User: How can a nanobody grip a surface where leucines, valines and prolines lie among charged side chains that are costly to strip of water? The target is dolichyl-phosphate beta-glucosyltransferase from Candidatus Moranbacteria.

Target: MTSSKIPIQNSMSESKLYLSIVIPAYNEGGRKGKEFRKNLGDIVKYLDKKEISYEVVVVSDGSKDNTVDVAREFSKVIKKLIVIDRKVNRGKWYSVREGYLKARGQFRLLTDADGATSITNMEGFWPLMKKGEDIIIGSRDLKEARILKHQPKWKEFLGNAGNILIQFLVGLRGIEDTQCGFKVLSEKAVREIVSQLKVDRWGGDFEMLALARKMGYKINEVPVVWVDAGQSLVGVSGLGGYGSTLKELLQVKWRMISGQYKY

Starting nanobody: EVQLVESGGGLVQPGRSLTLSCAASGFTFSIYYMTWYRQAPGKQRELVAFINFEIGFYADSVKGRFTISRDNAKNSIYLQMNSLRPEDTALYYCAAAELSPGTGGRTKRYWGQGTQVTVSS

Backbone model:
């Protein structure tokens, strides 16, 4: 373990940084650049009113379009903007880990570039952060949220079955939505959990939360509002995506039983 | 121990407004999500609205007419009910559920005694 007594930076401005917004991005420019710009603007507008010290960390995962240029447009309104312009695509969770670890905030929010889960959902997170909770995840599948969702019963059943399978395989029983892209971790949780993550592409939510539970962390689920970002299991015809995710899930299970994580 | 006390119910004419209050004690209010449910005579309890801090979510039957709000300083939630209809007649319950990991739909809910709302001409 790197000593916590020798921080990389000793400036007083770093010790005051409260929140880091970590945004993994891959090809969020071009036609999608409108959503990305709006989300960044909404983040600035919302957080400036909170009068807290914050930074934004955008991690481009080998984007081929103007994603990095869009992010850098905000350097004039975001005082602490970090853009990691990685030229090689390595996967979403490689970028998430990179951003969480580069961040300097006492709390670090993972959020998606497209703004499907609005920054205003932080309203449900602030009280838990003030209480000192280390891990707070957004949930689209809490009972009350599901009641209001109005989706067909068979589709709901299939989604639930997939979630139950994941919960069984990696020990995440009772967490209704492991994959919502709106998650706050404390600096301590990032240091202890994210530093050990090995999944690079799609299964990182499962890896992170499974390791957190094994280490005894309390995982708090908070209902979130999202816009047309519905998550569904792809049918058999989507085997490429499921195959990669299943491979990663099995790798996580193997690492857990073979003692490759420190807890 | 968790206690929830609803108030503000009463008899009102159709088209009028009423504000329900729920005062909470016995827990750290800011870490619970709060919900209004209602139960009409002979019917099952149904969800009306819930709130995570400042964002309210509503059943279709009340959307646009009801507004849920939260005041952490007073440990209270409110339900502003506008344009009341006879079908809104019910016993209204406040409920609290801890924002705890791994318990989502199975989270234990604490209930108040309810406050009666009757809408009739």

Model: It must cover nonpolar patches while giving buried polar groups partners. Every structure and outcome here is computed, and none is measured. Numbering is sequential along each chain, with no antibody scheme.

User: What happens with the binder swaps N52Q in CDR2 and G104S in CDR3?

Model: The start has no reliable pose, so its contacts are unknown. This variant underperforms it in silico and also lacks a clear placement.

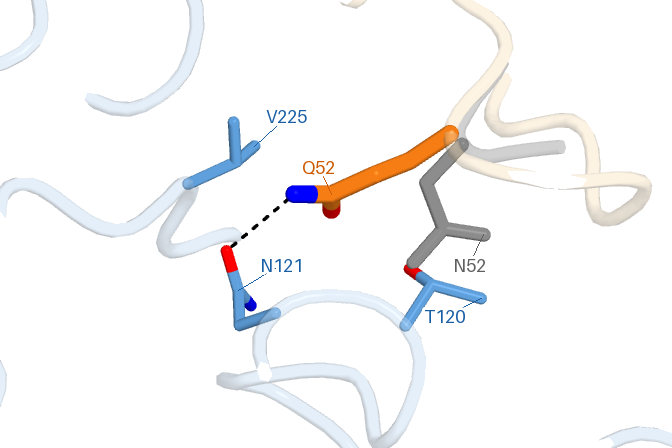
N52Q near target T120, N121 and V225, with the old side chain gray, the new orange and target residues blue. Here and below, any dashes link polar atoms that lie close in one sampled model; the text follows the consensus of the predictions, so the two can differ.

User: And Y58L, in CDR2?

Model: Predicted binding is weaker than for the start, with no dependable pose to explain why.

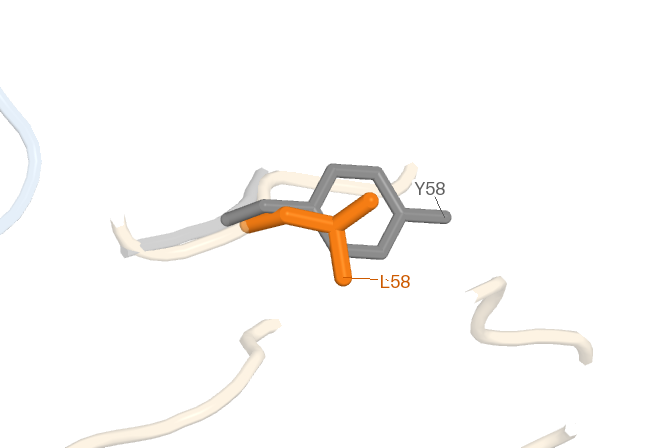
Y58L, with no target residue close enough to draw.

User: What about N52Q alone?

Model: Lengthening this amide underperforms in silico, and the placement stays uncertain.

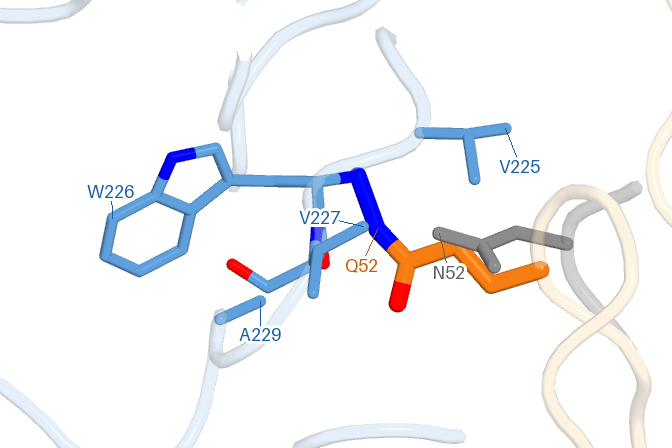
N52Q near target V225, W226 and V227.

User: Suppose N52Q and G104S come with F57L in CDR2?

Model: Predicted binding is about level with the start, which remains the running best. Since the pair alone lost ground, leucine apparently compensates, though the pose is unresolved.

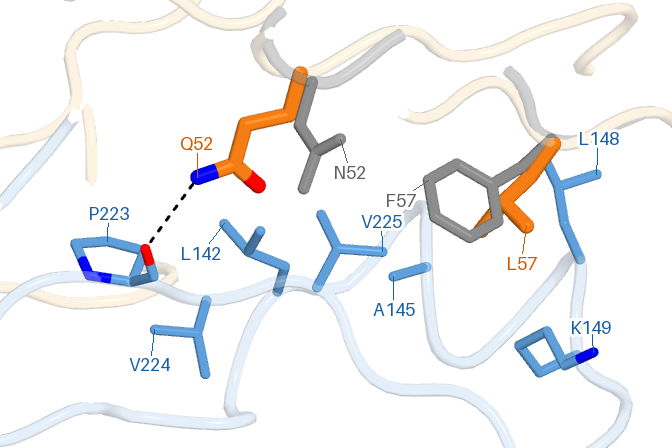
N52Q and F57L near target A145, L148 and V225.

User: How about S30D, E54G and R109K, one in each CDR?

Model: Together they weaken predicted binding. No trustworthy contacts emerge to separate their effects.

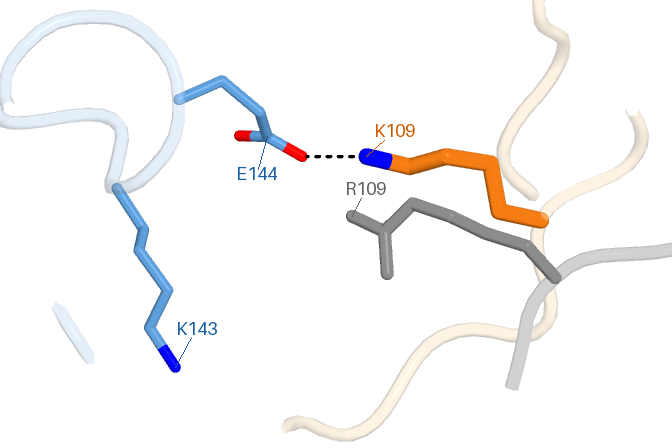
R109K near target K143 and E144.

User: And F29G, in CDR1?

Model: It underperforms in silico, again without a settled pose. Phenylalanine here often supports the loop, so glycine may loosen it.

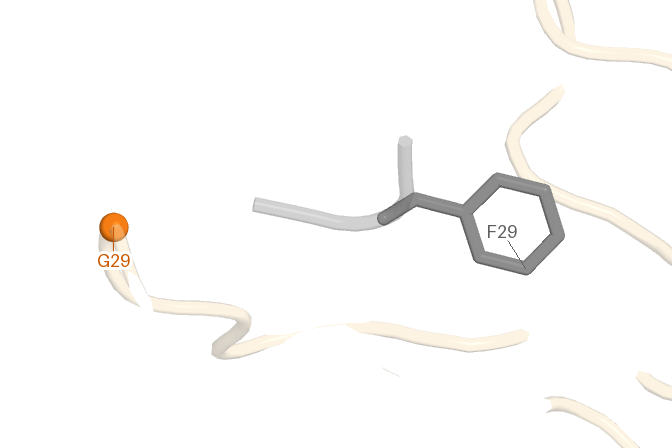
F29G, with no target residue within drawing range.

User: What do S30P and F57L do?

Model: Predicted binding is stronger, making this the running best, and a credible pose appears. Binder L57 rests against target A145, L148, K149 and V225, a plausible nonpolar seat. Binder P30 makes no consistent contact but might stiffen CDR1. Either swap could contribute.

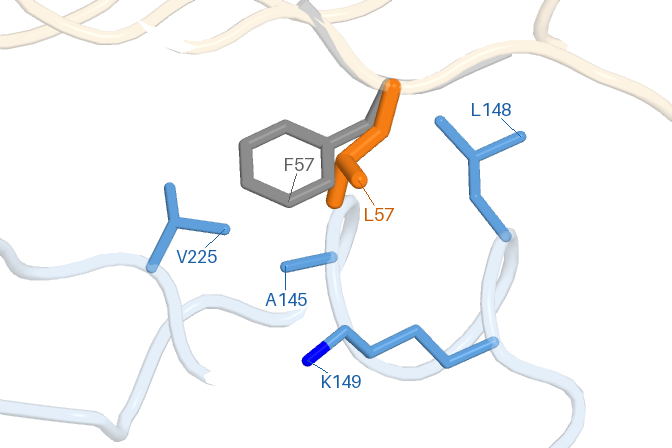
F57L near target A145, L148, K149 and V225.

User: What about N52E, with P101N and G105L in CDR3?

Model: Binder N52 hydrogen-bonds to target N121 and lies against V225, while P101 and G105 graze target N220 and E176, respectively. Predicted binding is far weaker, and the pose becomes unreliable. A buried charge or a reshaped CDR3 could be responsible.

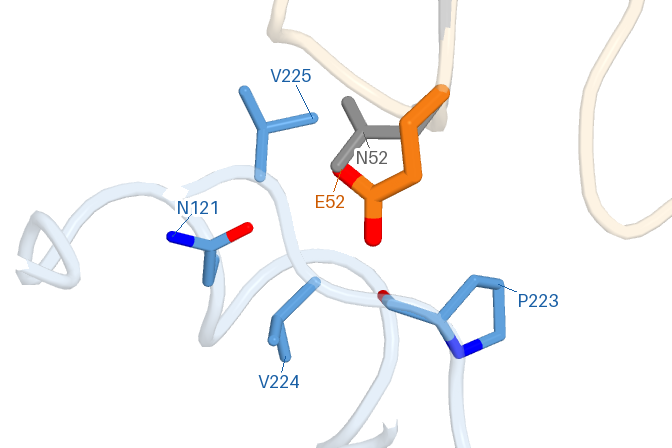
N52E near target N121, P223 and V225.

User: And Y33W in CDR1, with A59L in CDR2?

Model: Binder Y33 contacts target L142 and P223 and hydrogen-bonds to E144, while A59 brushes target L148. The variant underperforms in silico and loses its defined placement. Tryptophan lacks the hydroxyl, and either larger side chain might crowd the interface.

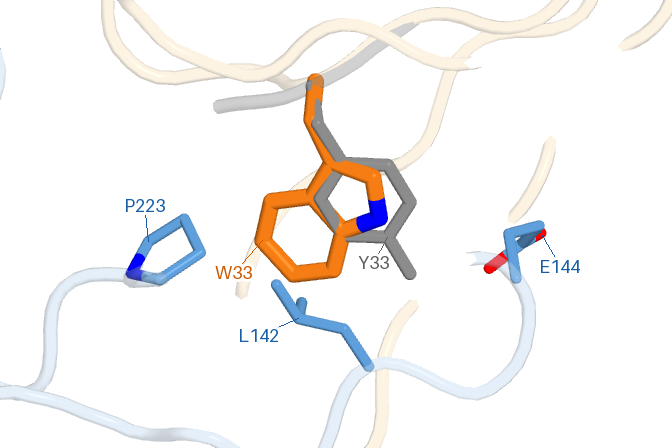
Y33W near target L142, E144 and P223.

User: How do G102E, T107I and R109K fare in CDR3?

Model: Binder G102 skims target I219, binder T107 has no regular partner, and binder R109 forms a salt bridge with target E144. The variant outperforms in silico, so all three swaps carry forward.

Binder I107 now meets target P223, K109 keeps the bridge, and E102 just reaches target K131. Binder Y33 also gains packing against target E144, and P101 against target P127. Added nonpolar contact may explain the gain, but no swap is isolated.

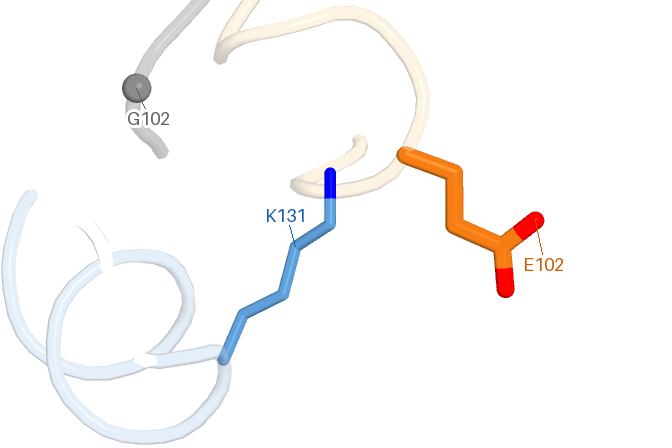
G102E near target K131.

User: What about neighboring K108I?

Model: Binder K108 has no lasting target contact. Even so, predicted binding is much weaker, and the pose turns uncertain. The contacts don't explain this.

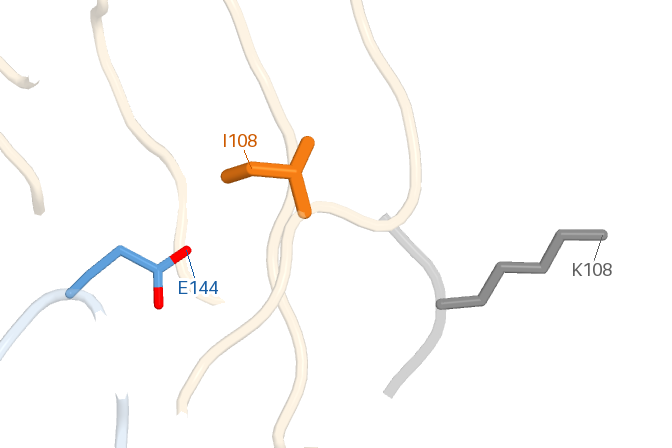
K108I near target E144.

User: And F50Y and I55N in CDR2, with L99G in CDR3?

Model: Binder F50 sits against target L142, E144 and V225, I55 against target V225, and L99 against target G124. The variant underperforms heavily in silico, with no reliable pose. Each swap adds polarity or removes a side chain, probably eroding nonpolar packing.

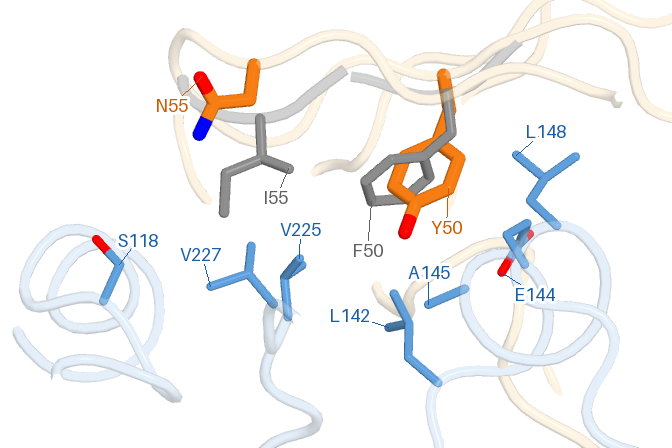
F50Y and I55N near target L142, E144 and V225.

User: What comes of Y33F, F50L and Y58I?

Model: Binder Y33 and F50 both contact target L142 and E144, with F50 also on target V225, while Y58 grazes target L148. Predicted binding weakens. Binder F33 keeps the packing but loses the hydrogen bond to target E144, L50 loses target L142, and I58 still grazes. These losses may outweigh gains elsewhere, including a hydrogen bond from binder Y32 to target N121.

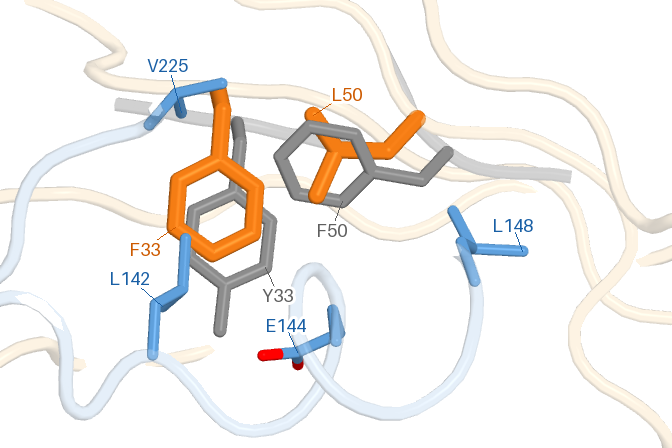
F50L and Y33F near target L142, E144, L148 and V225.

User: How about P101N with G105F?

Model: Binder P101 nestles against target P127 and L128 and makes a backbone hydrogen bond to K131. Binder G105 lightly touches target L128 and E221 through P223. Predicted binding is far weaker, leaving no clear pose. CDR3 may need proline's rigidity, glycine's small size, or both.

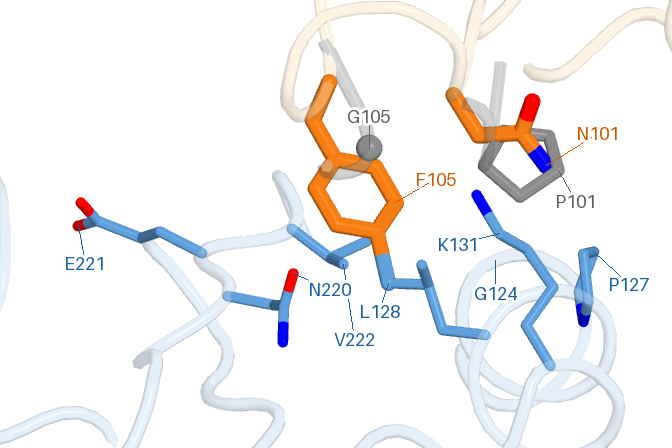
G105F and P101N near target P127, L128, K131 and V222.

User: And the reversions L57F and K109R?

Model: Binder L57 lies on target A145 and L148, and K109 pairs with target E144. This variant underperforms by a wide margin in silico. Binder R109 keeps the salt bridge, but F57 contacts target V225 instead. Binder Y33 loses its hold on target E144, and I55 loses target V225. The damage may come through these neighbors, from either swap.

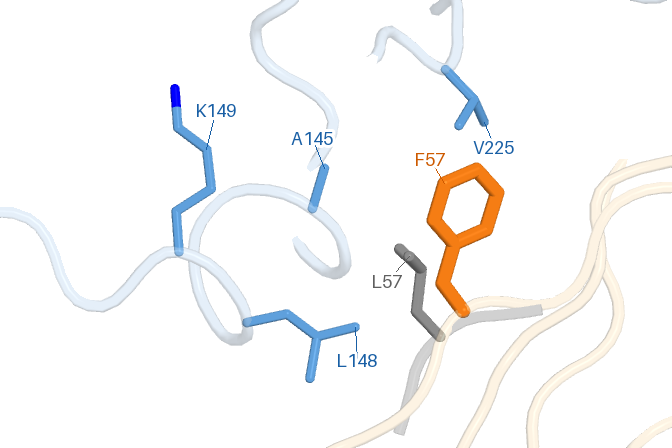
L57F near target A145, L148, K149 and V225.

User: What does N52Q do on the running best?

Model: Here binder N52 only leans on target V225. Predicted binding becomes stronger, and the swap is kept. Binder Q52 contacts and hydrogen-bonds to target T120 and N121, plausibly through its longer reach. Binder F53 gains packing and E54 a salt bridge with target K49, and L99 reaches target L128, though I55 leaves target V225. The same swap hurt the start, so its value seems to depend on the surrounding residues.

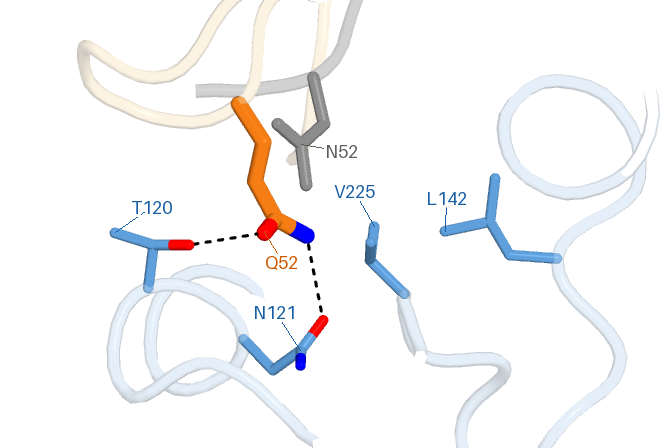
N52Q near target T120, N121, L142 and V225.

User: And L57Y?

Model: Binder L57 currently touches target A145, L148 and K149. Tyrosine outperforms it in silico and is retained. Binder Y57 settles on target V225, while F50 picks up target A145 and L148, so the two rings may cover this patch better together. Phenylalanine also reached V225, but in a different background and with a second swap, so the hydroxyl's role is unclear.

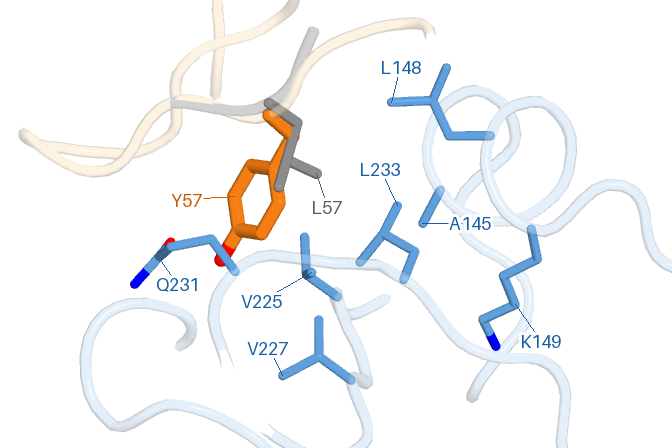
L57Y near target A145, L148, V225 and V227.

User: Which design is best overall?

Model: The one carrying S30P, N52Q, F57Y, G102E, T107I and R109K. Its predicted binding is far stronger than the start's, and its interface is modelled with confidence.

Final nanobody: EVQLVESGGGLVQPGRSLTLSCAASGFTFPIYYMTWYRQAPGKQRELVAFIQFEIGYYADSVKGRFTISRDNAKNSIYLQMNSLRPEDTALYYCAAAELSPETGGRIKKYWGQGTQVTVSS

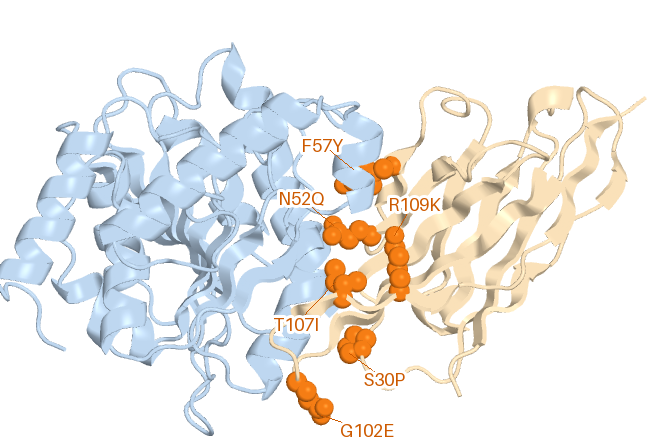
The final complex, with the target pale blue, the binder pale orange and side chains that differ from the start as orange spheres.

User: So what does this target want from a binder?

Model: The predictions favor nonpolar packing interspersed with well-placed polar partners. Target E144 takes hydrogen bonds from binder Y33 and framework Y37, plus a salt bridge from K109, which suggests supplying hydroxyls and a positive charge there. Aromatic binder F50 and Y57, with framework L47, cover the patch around target A145, L148 and V225.

Binder Q52 offers a long amide to target T120 and N121, F53 lays a ring against target Y46 and K49, and acidic E54 pairs with that lysine. In CDR3, nonpolar L99, P101 and I107 between them cover target G124, P127, L128, V222 and P223.

The predictions disfavor F29G, Y58L and K108I, although no direct contact explains why. They also disfavor combinations that replace binder Y33 or F50, strip L99, or trade away P101 while enlarging G105, though those warnings apply to the groups rather than to any single swap.